The target was a DUF1330 domain-containing protein.

Target sequence: MVEKYVDPTRDAFRTFRSLTSESEIHMLNLIRLRHSALYPEGHERHGQVVSSEDAYRAYGEESRPILKLVGGSIVYSANFELVLIGPESEHWDIVFIAQYPSTDAFVSMVKNPDYQKAVVHRQAAVCTSRLIRLSPKKAGDLFG

Starting minibinder sequence: MELKKGNFTKEDLEWVAEKLKEYFDAGDDKGAMSFIWYVYNLAGDNTALKSYLMKLLFDVRYQ

The predicted pose of the binder on its target:
């Protein structure tokens, strides 16, 4: 229950792959970290005392080459402060948007074995998250 | 059976394949992923096996 929404479900990932796009996509990340990282049984770090901040940093460092390889980059970063409209207890620790040149670029990153090794750190660090696919558009003068 | 750290024998690899099939047939994704990490940690310098195991994590989750 607390660990819900860490990885995509099989069905959600299938839907994502079906939304083929050769145009840039944005992936909005809203992340809540665990108090301490929890690595899977069998992993060398299982049972070690590791902060979720350090685990998430390890994910970022290990995944960065694969992000670059597929043409992706971070295009928005911000410090979370407040949910002004929403559930009273809702809060996030990390907020950013990554861009990818296509649907296939994102899928290629996830399929990459070096990424699969790296993502264990995210799985260990994250209590819950949202990963939201967006097609960017030109910013206008109106809300929306 | 217990794997010895370092180079795996043919019998070790056959056992790994058998155990993976058991996890997959049972639909035990969590067990499969934990076992994959167990094998990964013991595979030593076998980069081909390690890469295969990481590709298999993708398959366990999304295939």
């Amino acid at each position: 229950m607390v660990e819900k929404y860490v990885d995509p479900t099989r069905d959600a990932f299938r839907t994502f792959r079906s939304l083929t796009s050769e145009s840039e996509i944005h992936m909005l990340n809203l992340i809540r970290l665990r108090h301490s990282a929890l690595y899977p049984e069998g992993h060398e770090r299982h049972g070690q005392v590791v902060s979720s901040e350090d685990a998430y940093r390890a994910y970022g460092e290990e995944s960065r080459p694969i992000l670059k390889l597929v043409g992706g980059s971070i295009v928005y970063s911000a410090n979370f402060e407040l949910v002004l409209i929403g559930p009273e207890s809702e809060h996030w620790d990390i907020v950013f948007i990554a861009q990818y040149p296509s649907t296939d670029a994102f899928v290629s990153m996830v399929k990459n074995p070096d990424y699969q090794k790296a993502v264990v750190h995210r799985q260990a660090a994250v209590c819950t998250s949202r990963l939201i696919r967006l097609s960017p558009k030109k910013a206008g003068d109106l809300f929306g | 059976m217990e794997l010895k750290k370092g180079n795996f024998t043919k019998e070790d690899l056959e056992w790994v394949a058998e155990k993976l099939k058991e996890y997959f047939d049972a639909g035990d994704d969590k067990g499969a992923m934990s076992f994959i990490w167990y094998v990964y940690n013991l595979a030593g310098d076998n980069t081909a096996l390690k890469s295969y195991l990481m590709k298999l994590l993708f398959d366990v989750r999304y295939q």

All structures and binding outcomes were computed predictions rather than measurements.

In the first step, the computed affinity of Lys55Glu + Leu57Ser + Phe58Tyr fell far below that of the parent sequence, the best design so far. Ser57 gained a hydrogen bond to target Gln116 and Tyr58 kept the phenylalanine's packing, but Glu55 largely left target Pro113. Binder Arg61 also lost its packing against target Asp7 and its backbone hydrogen bond to target Arg10, losses that may have outweighed the gains.

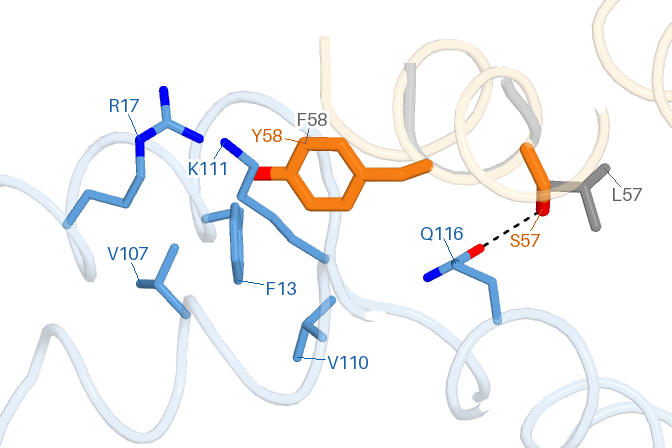
Phe58Tyr and Leu57Ser near target Phe13, Val110 and Gln116, with old side chains gray, new ones orange and target residues blue. In every panel, a dashed line is a polar contact in that particular model; the text follows the consensus of the predictions, so the two can differ.

The Asn41Arg + Ser51Lys + Met54Asp + Phe58Leu replacements greatly reduced predicted affinity. No reliable complex emerged. Met54 had lain against target Pro113, Gln116 and Lys117, where a short, charged aspartate was probably costly to bury.

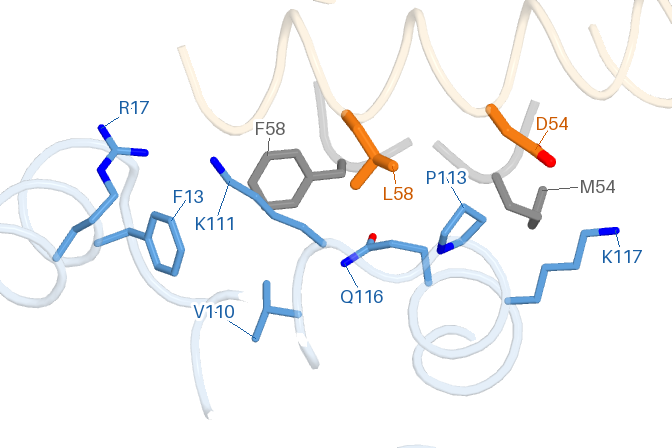
Phe58Leu and Met54Asp near target Phe13, Pro113 and Gln116.

The predicted effect of Asp29Asn + Tyr38Arg + Arg61Tyr on affinity was strongly detrimental. Two salt bridges disappeared, from Asp29 to target Arg10 and from Arg61 to target Asp7. Tyr61 rested against target Gln123 instead, apparently a poor exchange for paired charges.

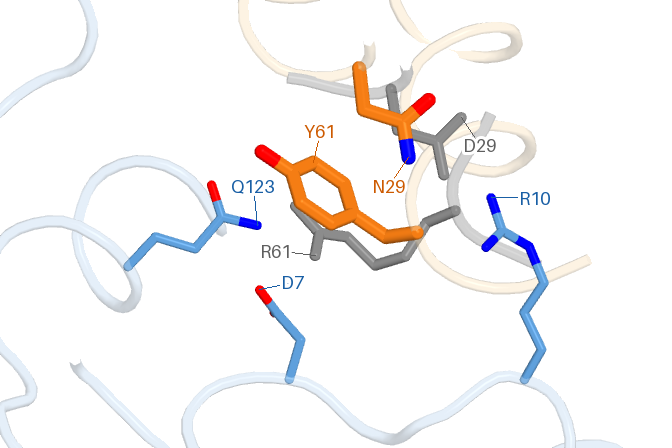
Arg61Tyr and Asp29Asn with target Asp7, Arg10 and Gln123.

With Trp37Gln + Val60Trp + Tyr62Ser in place, modelled binding was far weaker, and the binder's position became uncertain. Trp37 had spanned target Gly42, His43, Lys117 and Val120, while Tyr62 had covered target Pro8, Phe13 and Val110. Smaller polar side chains presumably could not replace those broad rings.

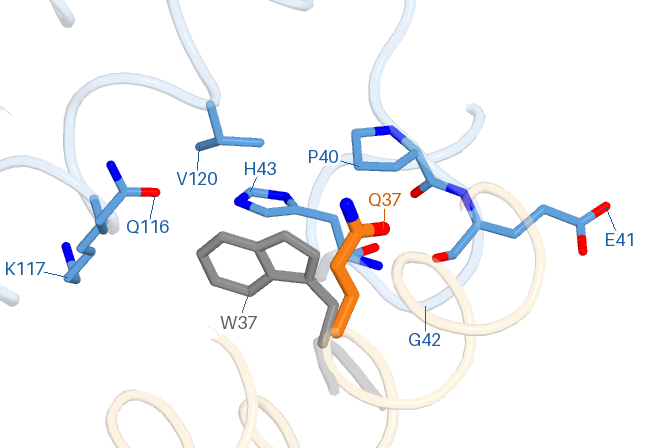
Trp37Gln overlaid on the parent complex near target His43, Lys117 and Val120.

The Leu57Thr + Phe58Trp + Arg61Tyr + Tyr62Met variant was predicted to bind much worse and had no dependable placement. Phe58 had nestled among target Phe13, Val110, Lys111 and Gln116. Tryptophan may have been too bulky there, although the charge of binder Arg61 and the ring of binder Tyr62 were removed too.

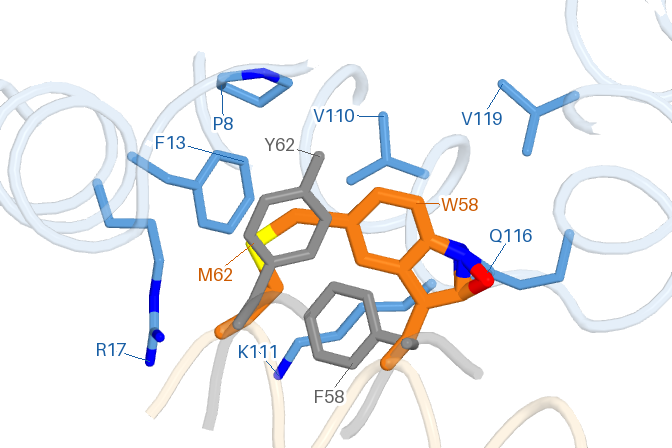
Phe58Trp and Tyr62Met beside target Pro8, Phe13 and Val110.

Trp37Phe + Met54Gln + Tyr62Phe was expected to weaken binding severely. The new contacts could not be established, but the result suggested that keeping rings at binder positions 37 and 62 was insufficient, at least with a polar residue at 54.

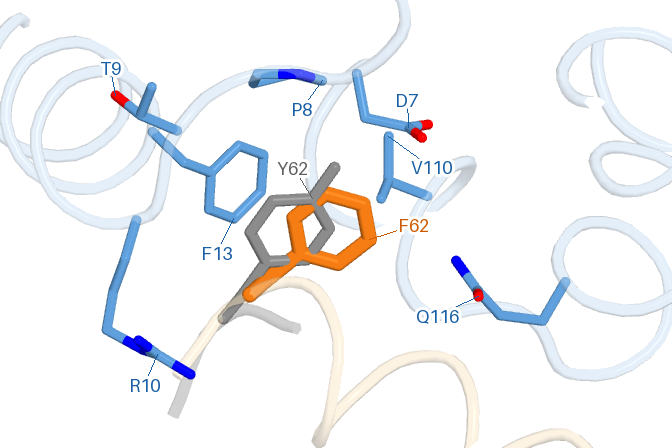
Tyr62Phe overlaid on the parent complex near target Pro8, Arg10 and Phe13.

In silico, the affinity of Met54Lys + Val60Asp + Arg61Tyr + Tyr62Val declined steeply, with no trustworthy arrangement of the chains. Possible causes included a positive charge introduced near target Lys117 and removal of the arginine that had paired with target Asp7.

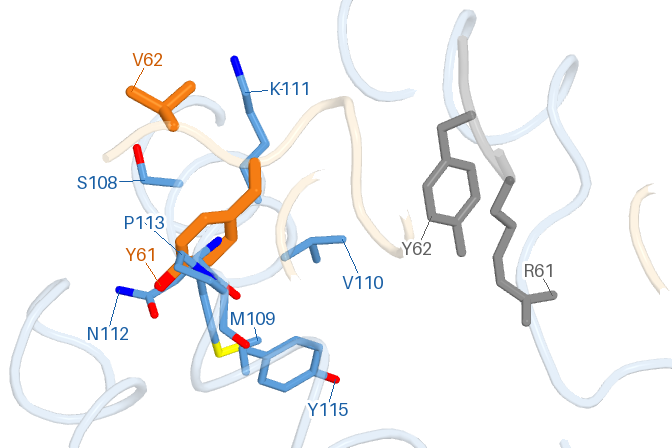
Arg61Tyr and Tyr62Val overlaid on the parent complex, with target Val110, Lys111 and Pro113.

The Asp29Lys + Met54Trp + Phe58Leu replacements sharply lowered predicted affinity and left the binding geometry unresolved. Lys29 reversed a charge that had faced target Arg10, while enlarging binder residue 54 and shrinking 58 may have spoiled the third helix's fit.

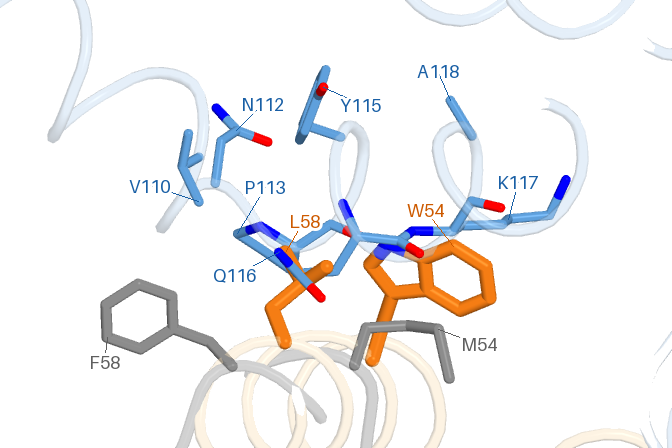
Met54Trp and Phe58Leu overlaid on the parent complex near target Pro113, Gln116 and Lys117.

For Tyr40Phe + Phe58Gly + Tyr62Lys, the computed effect on affinity was very unfavorable. No convincing complex formed. Both binder rings that had met target Phe13 were gone, and flexible glycine may also have destabilized the helix.

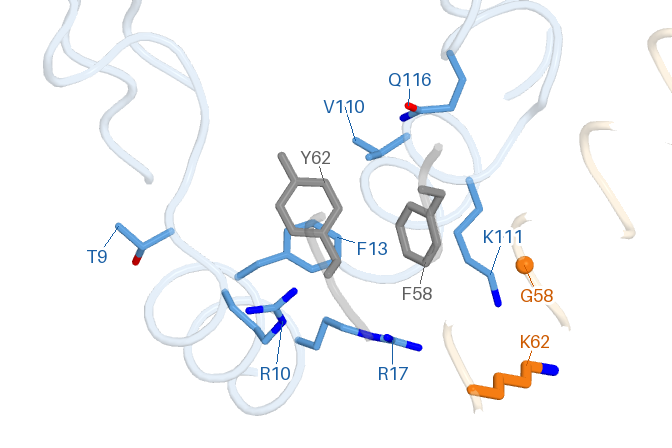
Phe58Gly and Tyr62Lys overlaid on the parent complex near target Arg10, Phe13 and Val110.

With Ser34Asn + Tyr40Asp + Phe58Ile, predicted binding was much weaker than for the parent sequence. Asn34 preserved the hydrogen bond to the backbone of target Glu41, but Asp40 lost target Lys117 despite its complementary charge, and Ile58 no longer reached target Phe13. The binder shifted, bringing its Asp29 near target Asp7, a likely repulsion.

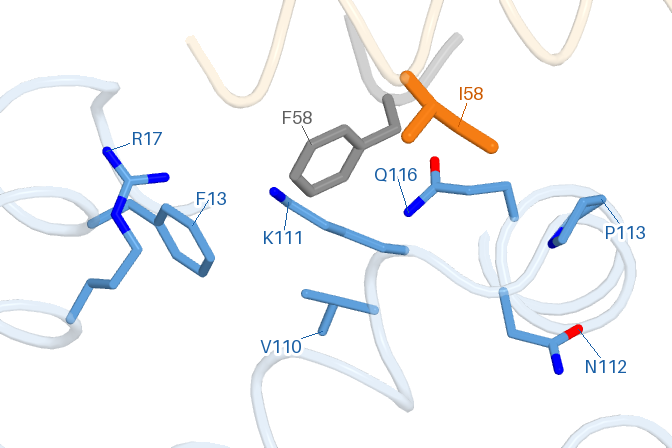
Phe58Ile with target Phe13, Lys111, Pro113 and Gln116.

The Asn41Tyr + Leu57Lys + Arg61Trp variant bound far worse in the prediction and could not be placed reliably. Bulky rings replaced the hydrogen-bond partner of the target Gly42 backbone and the salt-bridge partner of target Asp7, and either might have fitted poorly.

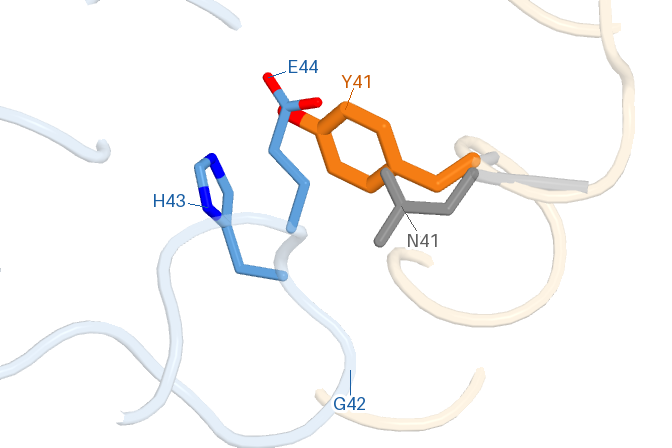
Asn41Tyr overlaid on the parent complex beside target Gly42, His43 and Glu44.

Tyr23Lys + Phe24Trp + Ser34Asn was expected to improve binding, and this variant became the parent sequence. Lys23 made no lasting contact, Trp24 grazed target Arg10, and Asn34 held target Glu41 as serine had. Binder Asp25 took over the salt bridge to target Arg10 from Asp29, while binder Met33 and Trp37 gained packing against target Pro40. These adjustments may have outweighed lost contacts with target Glu44 and Pro113, but no single replacement could be credited.

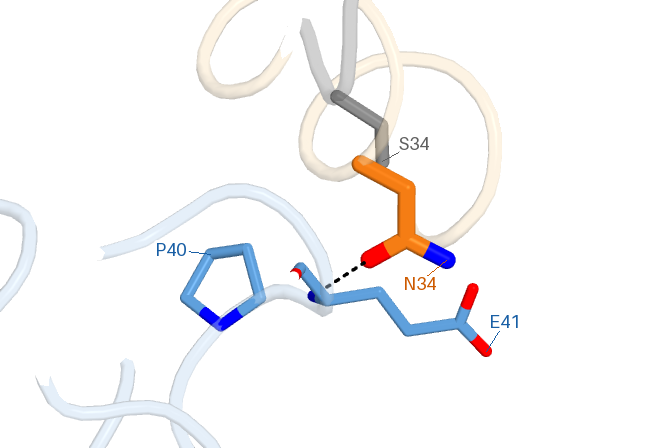
Ser34Asn beside target Pro40 and Glu41.

The predicted effect of Met33Gln + Tyr38His + Asn41Ala + Ser51Thr was beneficial, and all four were carried forward. His38 settled against target Glu41 and Gly42, where tyrosine had made little contact, and Thr51, with its extra methyl group, packed against target Pro113. Gln33 stayed on target Pro40. Ala41 gave up the hydrogen bond to target Gly42, suggesting that closer packing could compensate for it.

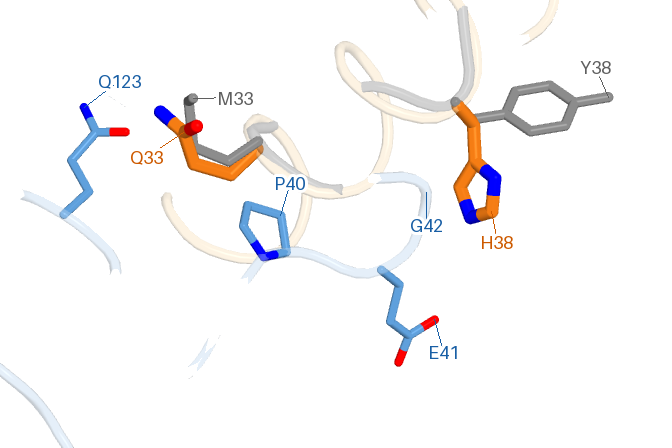
Met33Gln and Tyr38His near target Pro40, Glu41 and Gly42.

The Met54Trp + Leu57Phe + Arg61Trp + Tyr62Gly replacements greatly reduced computed affinity, leaving no credible bound structure. In the parent sequence, Tyr62 had hydrogen-bonded to the backbone of target Pro8 and lain against target Arg10 and Phe13. Losing that side chain along with the charge of binder Arg61 probably loosened this end of the interface.

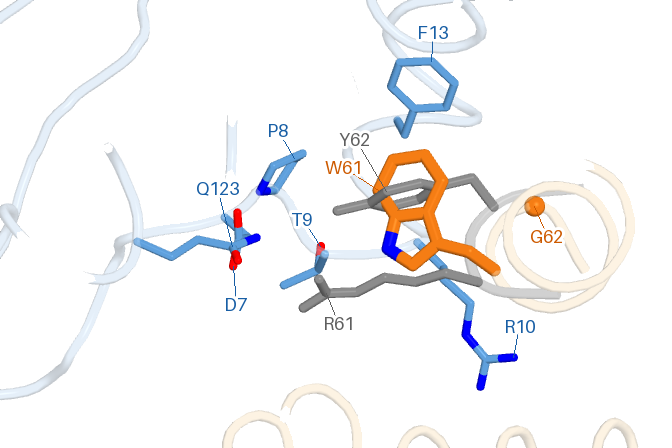
Arg61Trp and Tyr62Gly with target Asp7, Pro8, Arg10 and Phe13.

For Glu2His + Gln33Met + Met54Leu, essentially no effect on affinity was expected, and the parent sequence was retained. His2 made no steady contact, Met33 kept target Pro40, and Leu54 met the same target residues as methionine, although binder Tyr40 lost target Lys117. Position 54 thus appeared to tolerate another hydrophobic residue of similar size.

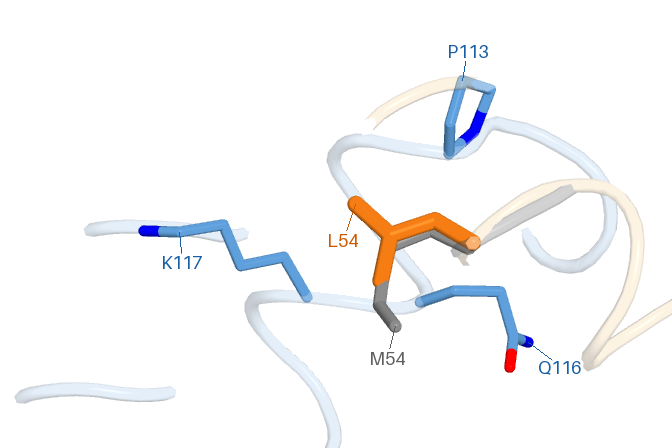
Met54Leu against target Pro113, Gln116 and Lys117.

With Met1Arg + Gln33His + Gln63Pro in place, modelled binding was stronger, giving a new parent sequence. Arg1 did not engage the target, and His33 maintained the packing against target Pro40. Whereas Gln63 had lacked a stable partner, Pro63 made a backbone hydrogen bond to target Arg17. Proline's rigidity may have steadied the binder's tail, though this step did not isolate its contribution.

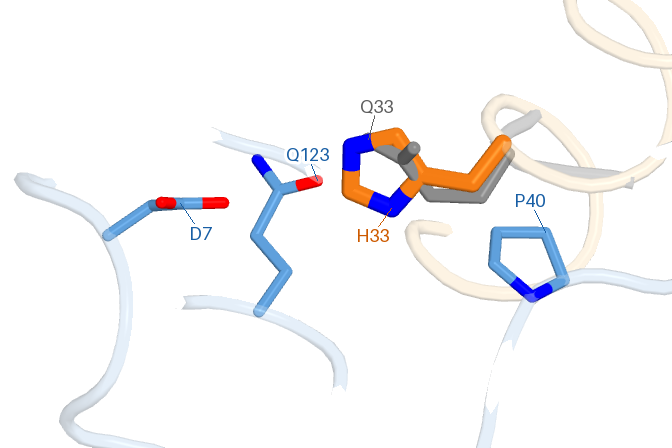
Gln33His near target Asp7, Pro40 and Gln123.

The His38Met + Tyr40Met + Arg61Glu variant was predicted to bind much worse, with no well-defined orientation. Glutamate would probably repel target Asp7, which arginine had attracted, and flexible methionines may have been poor substitutes for the rings against target Glu41 and Lys117.

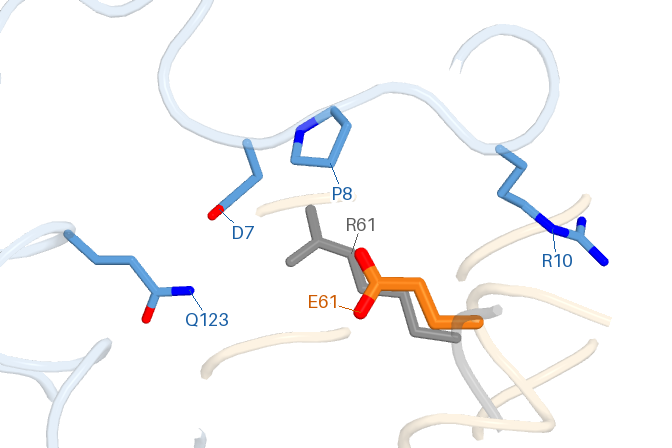
Arg61Glu near target Asp7, Pro8 and Arg10.

Asp25Asn + Asn34Ala + Leu57Glu + Pro63Arg was expected to weaken binding greatly. Asn25 offered target Arg10 only a hydrogen bond in place of a salt bridge, Ala34 lost target Glu41, and Arg63 lost the backbone bond to target Arg17. Glu57 found no partner, and binder Trp24, His33 and Trp37 each shed packing, suggesting a general loosening.

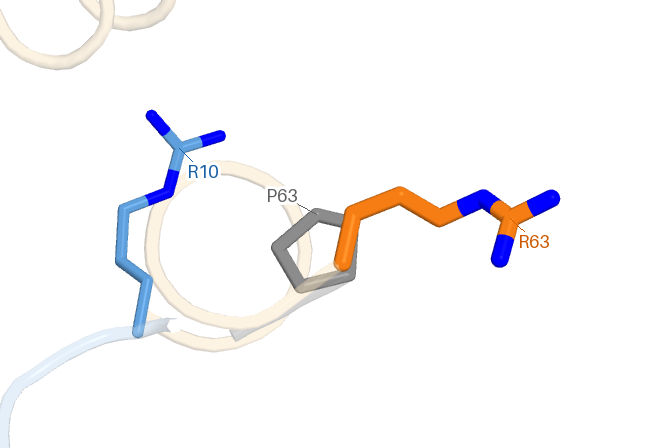
Pro63Arg with target Arg10.

In silico, the affinity of Asn34Arg + Leu57Glu + Phe58Ile dropped far below that of the parent sequence. Arg34 failed to hold target Glu41 despite their opposite charges, Glu57 made no stable contact, and Ile58 again missed target Phe13. A new salt bridge from binder Asp59 to target Lys111 apparently could not offset these changes and the reduced packing of binder His33, Trp37 and His38.

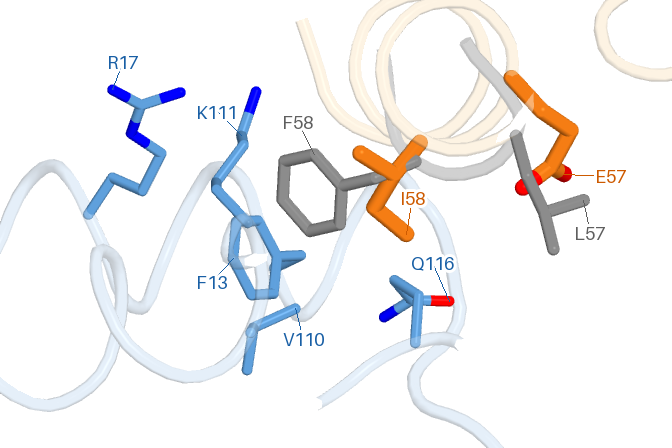
Phe58Ile and Leu57Glu near target Phe13, Lys111 and Gln116.

The best design came from the sixteenth step and was predicted to bind far better than the starting sequence, with a confidently modelled interface. It carried Met1Arg + Tyr23Lys + Phe24Trp + Met33His + Ser34Asn + Tyr38His + Asn41Ala + Ser51Thr + Gln63Pro.

Final sequence: RELKKGNFTKEDLEWVAEKLKEKWDAGDDKGAHNFIWHVYALAGDNTALKTYLMKLLFDVRYP

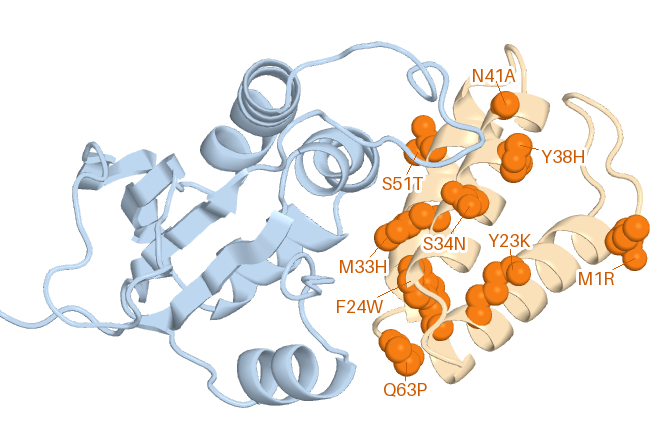
The final complex, with the target pale blue, the binder pale orange and side chains that differ from the start as orange spheres.

Overall, the predictions favored a binder that kept its aromatic core: Trp37 across target Pro40, Gly42, His43, Lys117 and Val120, Tyr40 against target Lys117, Phe58 beside target Phe13 and Val110, and Tyr62 over target Pro8 and Phe13. They also favored methionine or leucine at binder position 54, Arg61 opposite target Asp7, and an acidic residue such as Asp25 for target Arg10, which the binder backbone at 60 and 61 also held. Predicted gains came around this core, in combinations that included Trp24, a hydrogen-bonding Asn34, compact rings at 33 and 38, Thr51 and Pro63.

The predictions disfavored combinations that replaced Phe58, Arg61 or Tyr62, shrank Trp37, or put a polar, charged or very bulky residue at 54. Adding an opposite charge near a charged target residue did not ensure a salt bridge. Because every step changed several residues, these preferences remained inferences about individual positions.